Designing a minibinder against a Paracraurococcus lipocalin-like protein

This site on the lipocalin-like domain-containing protein from Paracraurococcus sp. LOR1-02 mixes hydrophobic and charged chemistry. Leucines, prolines and valines lie among arginines and acids, spread over loops, strands and a short helical stretch. A binder has to cover the nonpolar patches while finding partners for the polar groups beside them. All structures and binding outcomes here are computed, not measured.

Target sequence: MTALAGTMWKLLEVTAVDAAGQEVPSPIGSHPLGFVMFGEDRMLVAVADARPAAALQDAPARALVSYTGTYRFDGSELVTATDAASRPDLMMEQVREMRFEGATRLVVTPRNSLLGRTGGLVFVWERVG

Starting binder, 64 residues: EREVSMQLKQDSEGYYHFIRQRGDKYFLYRYNYRGVTFLREITEDEAEELVDRYATEESYLSYV

This is the structural model for those sequences.
């Protein structure tokens, strides 16, 4: 299945939970914005906190993460061989579980994480292309 | 054998550290704009302590 090839998705929601299962603020920040694009064999993702310009005067920098690489997808598991990234810790094989919800929603969870600690992260994407 | 990583908060000298896990082994690195340096192999217990002490919200951006 090449369900990802030629598609573009916009980040709709990021949720995170603590060890007790309580929802906590996401690591992206209060204004998550992101896009992921899949070509025939390459993907690119960028996710950021899109706080309004007035809020940028605050000391904490906005979160921004981006990476790209060649990918393979078997219908549920996405594996990206990352070859460029905004941070060196991202320069590794990225593995995600992907679940389609209808034709326009994609739910993504990390499958590889340090010490099994995912932060309870769940990313919900909506098709825009 | 799959690898995973997590970035820790910036230290007082301006370096970021990250831990890379490969199977049951853990490796500590640091970086700045000039490059990435491998520091040493660490134990799982040390990796857990470093994460507990120095991981931030930004650390989980490794899993976007």
């Amino acid at each position: 299945m090449t369900a990802l090839a030629g598609t573009m998705w916009k980040l709709l929601e990021v949720t995170a939970v603590d060890a007790a299962g309580q929802e906590v603020p996401s690591p992206i920040g209060s204004h998550p914005l992101g896009f992921v694009m899949f070509g025939e064999d390459r993907m690119l993702v960028a996710v950021a906190d899109a706080r309004p310009a007035a809020a940028l005067q605050d000391a904490p920098a906005r979160a921004l993460v981006s990476y790209t690489g060649t990918y393979r997808f078997d219908g549920s598991e996405l594996v990206t061989a990352t070859d460029a990234a905004s941070r060196p810790d991202l320069m590794m094989e990225q593995v995600r579980e992907m679940r389609f919800e209808g034709a326009t929603r994609l739910v993504v969870t990390p499958r590889n994480s340090l010490l099994g600690r995912t932060g309870g992260l769940v990313f919900v994407w909506e098709r825009v292309g | 054998e799959r690898e995973v990583s997590m970035q820790l908060k910036q230290d007082s000298e301006g370096y970021y550290h990250f831990i890379r896990q490969r199977g049951d082994k853990y490796f500590l690195y640091r970086y700045n704009y000039r490059g990435v340096t491998f520091l040493r192999e660490i134990t799982e217990d040390e990796a857990e302590e470093l994460v507990d002490r120095y991981a931030t919200e930004e650390s989980y951006l490794s899993y976007v």

Each variant is built on and compared with the current lead, initially the starting binder. Residues belong to the binder unless marked as the target's.

Variant 1. Y63->N changes a second-helix tyrosine that rests on target P110 and S113 and hydrogen-bonds to the target L114 backbone. Computed binding is essentially unchanged, and tyrosine stays. Asparagine keeps the target P110 contact and bonds to target S113 and T118, while S62 loses its bonds to target R87 and D89. Gains and losses may cancel.

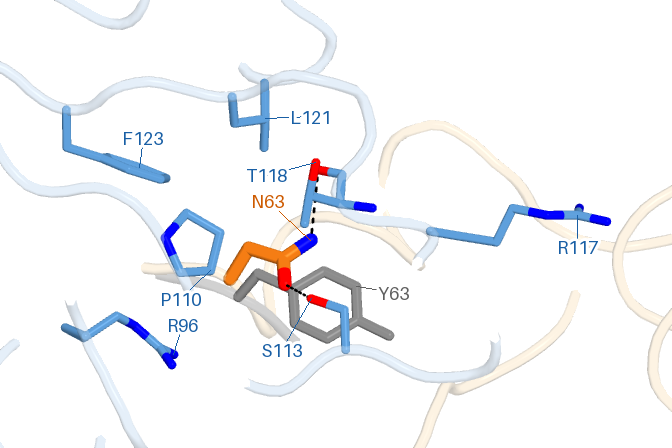
Y63->N near target P110, S113 and T118, with the old side chain gray, the new one orange and target residues blue. Only one of the repeated predictions is pictured each time, with dashes for its possible hydrogen bonds; the text counts only contacts that most of the models share.

Variant 2. Y31->D replaces a third-strand ring lying against target P88. The mutation is predicted to be tolerated, without displacing the lead. Aspartate still touches that proline, and Q7 gains a hydrogen bond to target R87. The contact apparently does not need a ring.

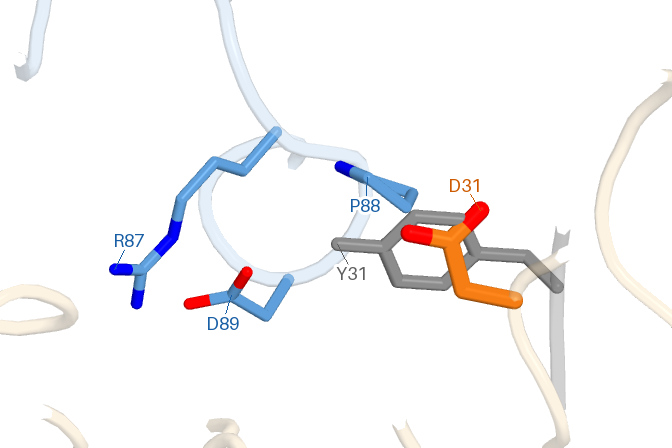
Y31->D beside target R87, P88 and D89.

Variant 3. V4->G removes a first-strand side chain that sits against target N112, S113 and L114. Computed binding goes up, and this becomes the current lead. Glycine only grazes the target, but E3 now reaches target M92 and S5 bonds to the target D89 backbone. Less bulk or more backbone freedom may let the strand settle better.

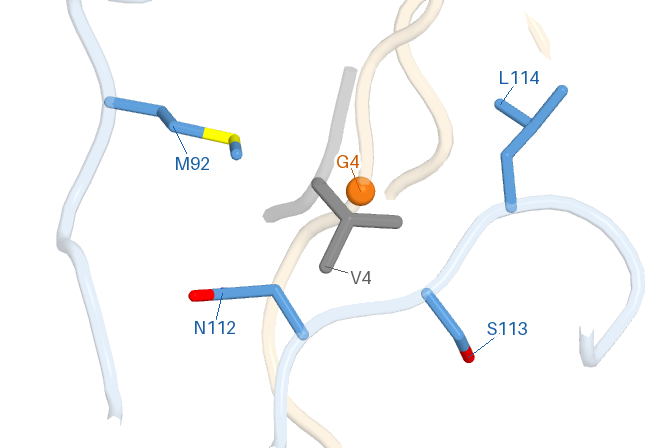
V4->G with target M92, N112, S113 and L114.

Variant 4. E3->Q/E57->P alters a glutamate that touches target M92 and bonds to target E93 and N112, and another, in the second helix, that skims target P27. The modelled interface improves, and both mutations join V4->G in the lead. Q3 keeps the contacts with target M92 and N112 but drops the bond to E93, while P57 remains peripheral. R2 gains contact with target N112, and S62 bonds through its backbone to target R96. Removing a charge near target E93 could help, as could stiffening the backbone with proline, but the effects cannot be separated.

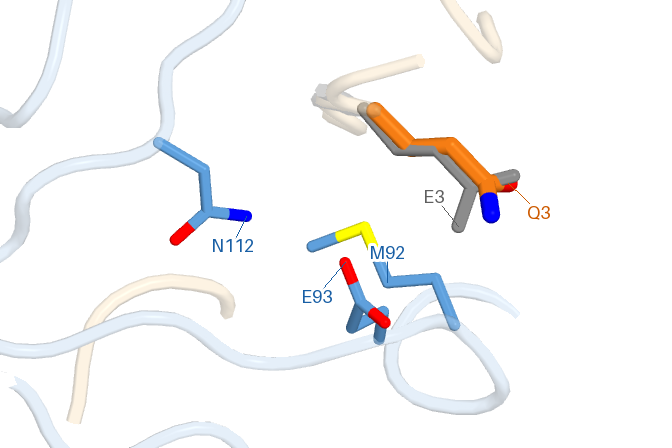
E3->Q near target M92, E93 and N112.

Variant 5. M6->A/S59->M shortens a first-strand methionine on target L114 and enlarges a second-helix serine that brushes target R87. Computed binding goes down sharply, so the lead stands. A6 still meets target L114, M59 finds no stable partner, and Q7 loses contact with target R87. Thinner coverage of the leucine is a plausible cause, though either mutation could be responsible.

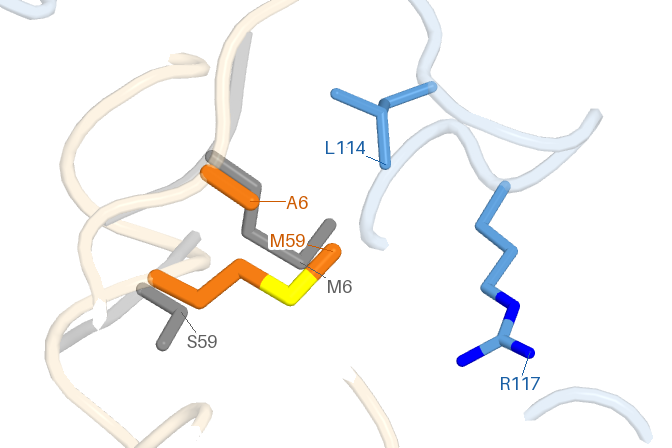
M6->A/S59->M with target L114 and R117.

Variant 6. Y31->F/P57->A removes the hydroxyl from the ring on target P88 and replaces the proline skimming target P27. The modelled interface holds level, and neither mutation is kept. Both new residues make the same contacts as the old, suggesting that neither hydroxyl nor proline is essential.

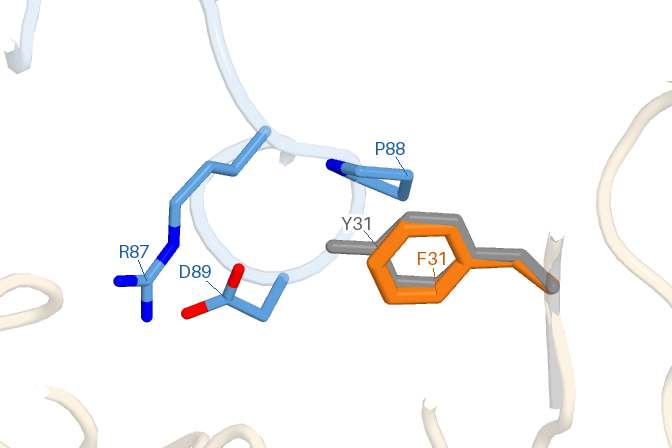
Y31->F beside target R87, P88 and D89.

Variant 7. V51->R replaces a first-helix valine nestled against target L115 and R117. It is expected to be a much weaker binder and is set aside. The model cannot place it reliably, so its contacts are unknown. A long cation probably fits poorly against the leucine and repels the target's arginine.

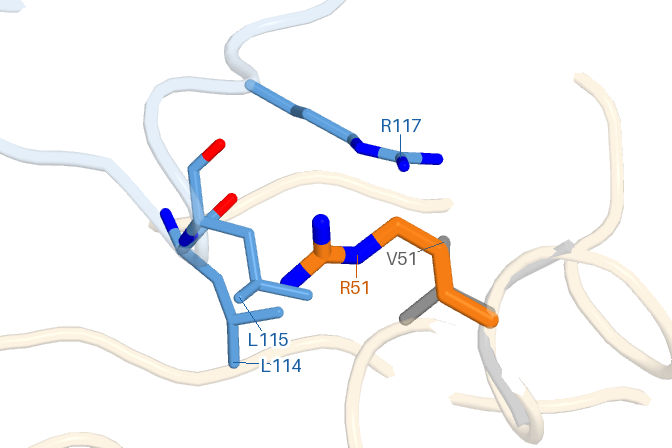
V51->R laid onto the current lead's pose, with target L114, L115 and R117.

Variant 8. Y60->W/L61->I changes two second-helix residues: the tyrosine lies across target P27, R117, T118 and G119, and the leucine meets target P27, A63 and R87. The modelled interface deteriorates, and the pair is dropped. W60 loses target T118, while I61 exchanges target A63 and R87 for I28 and V65. Shape may matter here beyond hydrophobicity, though neither mutation is tested alone.

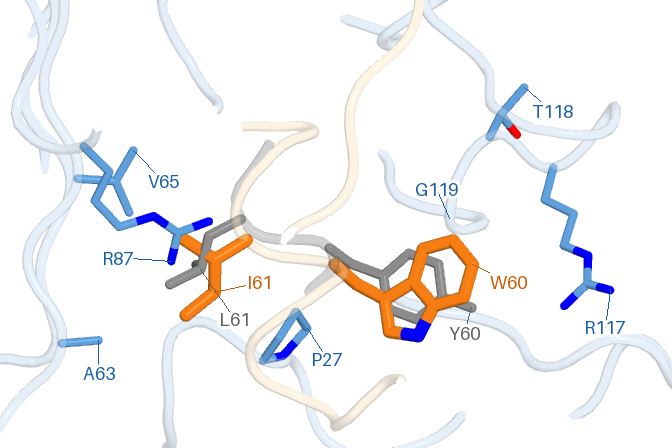
Y60->W/L61->I among target P27, V65, R87, R117 and T118.

Variant 9. G4->Q/S62->A adds a side chain where glycine grazes target M92 and N112 to L114, and removes a second-helix hydroxyl from a serine bonded to target D89 and R96. The pair is predicted to be severely damaging and is discarded. Q4 bonds to target N112 and S113, but Q3 loses its hold on target M92 and N112, and A62 makes only glancing contacts. Crowding at position 4, the missing hydroxyl, or both could account for this.

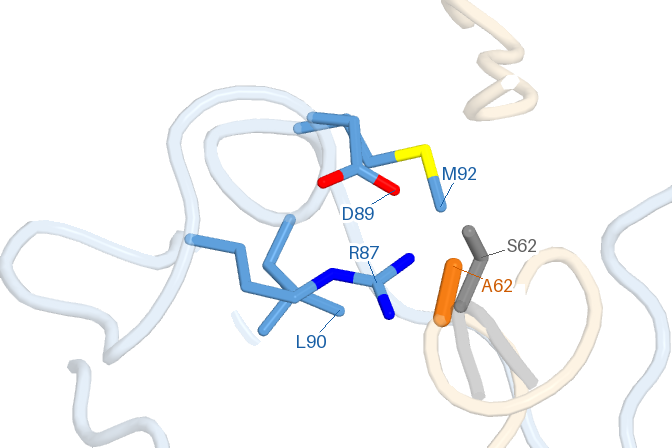
S62->A near target R87, D89, L90 and M92.

Variant 10. R20->E/Y63->K replaces a second-strand arginine bonded to the backbone of target D89 and M91, along with the tyrosine against target P110, N112, S113 and T118. Computed binding goes down, leaving the lead in place. E20 loses both bonds, while K63 keeps target P110 and reaches target L121. Glutamate cannot donate hydrogen bonds to backbone carbonyls, a likely cost, but the lysine may contribute too.

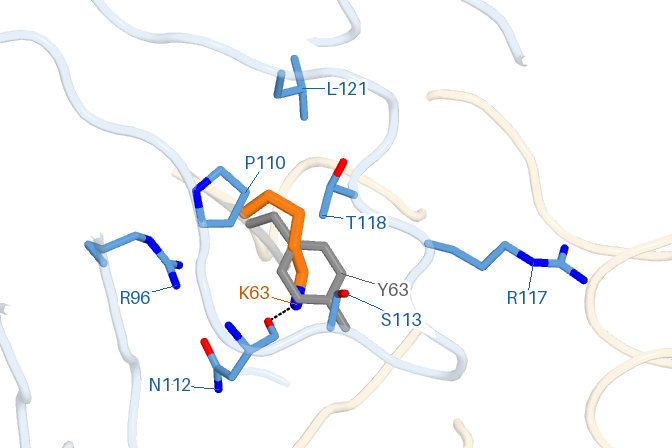
Y63->K with target R96, P110, N112 and L121.

Variant 11. E48->P replaces a first-helix glutamate that forms a salt bridge with target R117. The modelled interface deteriorates drastically, and glutamate is retained. No dependable bound structure emerges. Proline removes the charge and lacks the backbone NH that a helix relies on, so it may also distort this part of the binder.

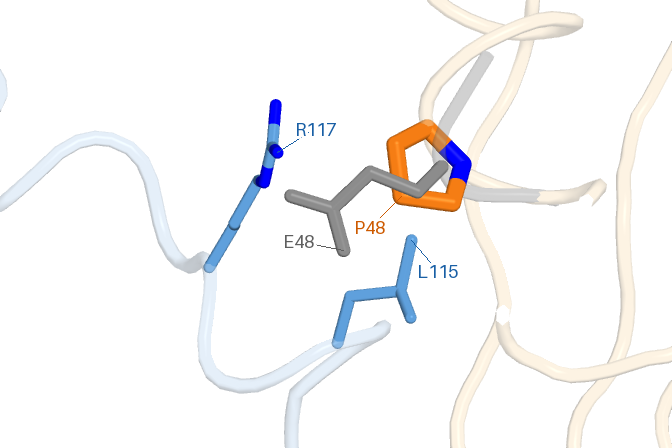
E48->P laid onto the current lead's pose, near target L115 and R117.

Variant 12. Q3->H swaps the glutamine that touches target M92 and bonds through its backbone to target N112. Computed binding hardly moves, so glutamine remains. Histidine preserves both contacts and adds a main-chain bond with target S113, while R2 loses its salt bridge to target E77. This looks like an even exchange.

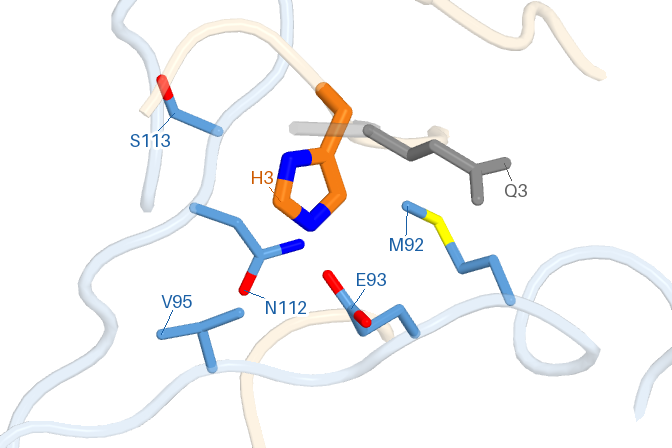
Q3->H among target M92, E93, N112 and S113.

Variant 13. S62->A/V64->W changes the serine bonded to target D89 and R96, and the terminal valine tucked against target V47, V65 and F123. The variant is expected to be a weaker binder and is not adopted. A62 loses the bond to target D89. W64 keeps target F123 but trades the two valines for target M43, V45, Y67 and W125. Those new contacts may fail to repay the lost bond, or the ring itself may fit badly.

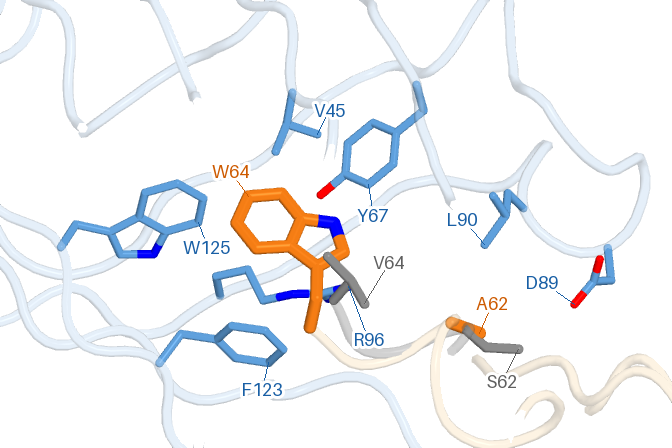
S62->A/V64->W with target V45, Y67, D89, F123 and W125.

Variant 14. Y31->H puts a smaller, more polar ring in place of the tyrosine on target P88. The change is predicted to be neutral, and the lead is unchanged. Histidine touches the same proline, as aspartate and phenylalanine do, which points to a permissive position.

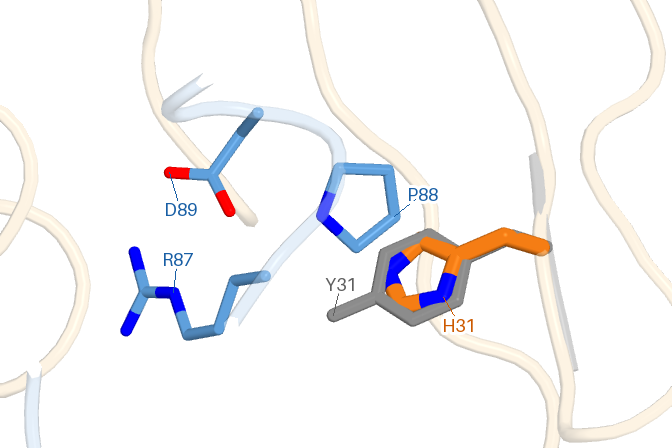
Y31->H beside target R87, P88 and D89.

Variant 15. G4->E/R22->K replaces the glycine beside the target's N112 to L114 loop and a second-strand arginine with no lasting target contact. Computed binding goes down, and neither mutation is carried forward. E4 bonds to target N112 and S113, but Q3 loses target M92, and K22 stays off the interface. The echo of variant 9 suggests that bulk at position 4 disturbs its neighbors, although the lysine cannot be ruled out.

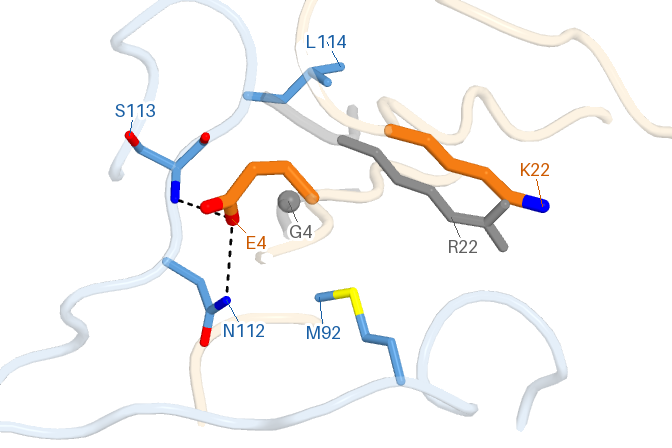
G4->E/R22->K with target M92, N112, S113 and L114.

Variant 16. A47->D changes a first-helix alanine in light contact with target L115. The mutation is predicted to be highly damaging and is rejected. The model gives no trustworthy placement for the binder. A carboxylate beside the leucine would probably be costly to shield from water, and aspartate also favors helices less than alanine does.

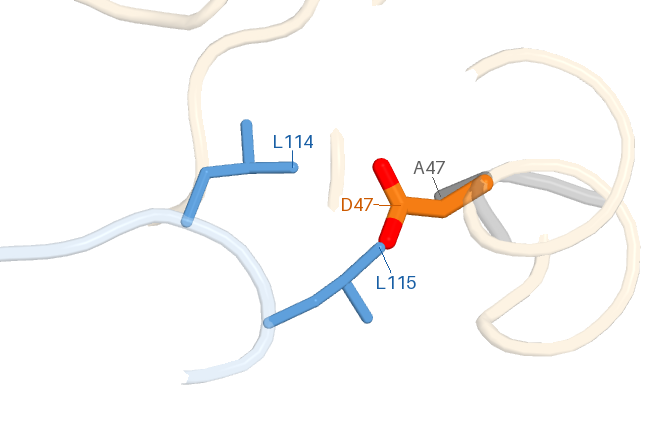
A47->D laid onto the current lead's pose, near target L114 and L115.

The best design overall is variant 4, carrying E3->Q/V4->G/E57->P. It has a confidently modelled interface and is expected to be a much stronger binder than the starting design.

Final sequence: ERQGSMQLKQDSEGYYHFIRQRGDKYFLYRYNYRGVTFLREITEDEAEELVDRYATPESYLSYV

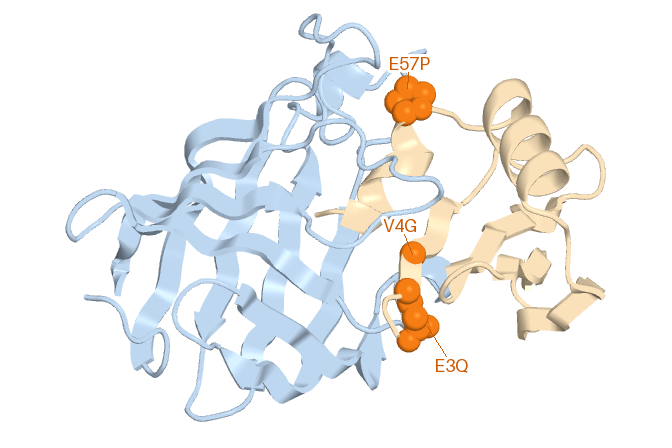
The final complex, with the target pale blue, the binder pale orange and side chains that differ from the start as orange spheres.

The predictions favor nonpolar coverage of the target's L114 and L115, supplied by M6, I19, Y26 and V51, with a small alanine at position 47. Acids at 48 and 52 complement target R117. Charge at 47, arginine at 51 and proline at 48 are the clearest things to avoid.

Along the first strand, the models prefer glycine at position 4, the only gain traced to a single mutation, and accept glutamine or histidine at 3. Larger residues at 4 make more direct contacts but appear only in designs with weaker predicted binding. Hydrogen-bond donors at R20 and S62 suit the target's D89 to M91 stretch, while Y60, L61 and V64 fit the surface around target P27, V47 and F123. Keeping these five is favored, though the evidence comes from paired mutations. There is more latitude at 31 and 57, and position 63 accepts asparagine as well as tyrosine.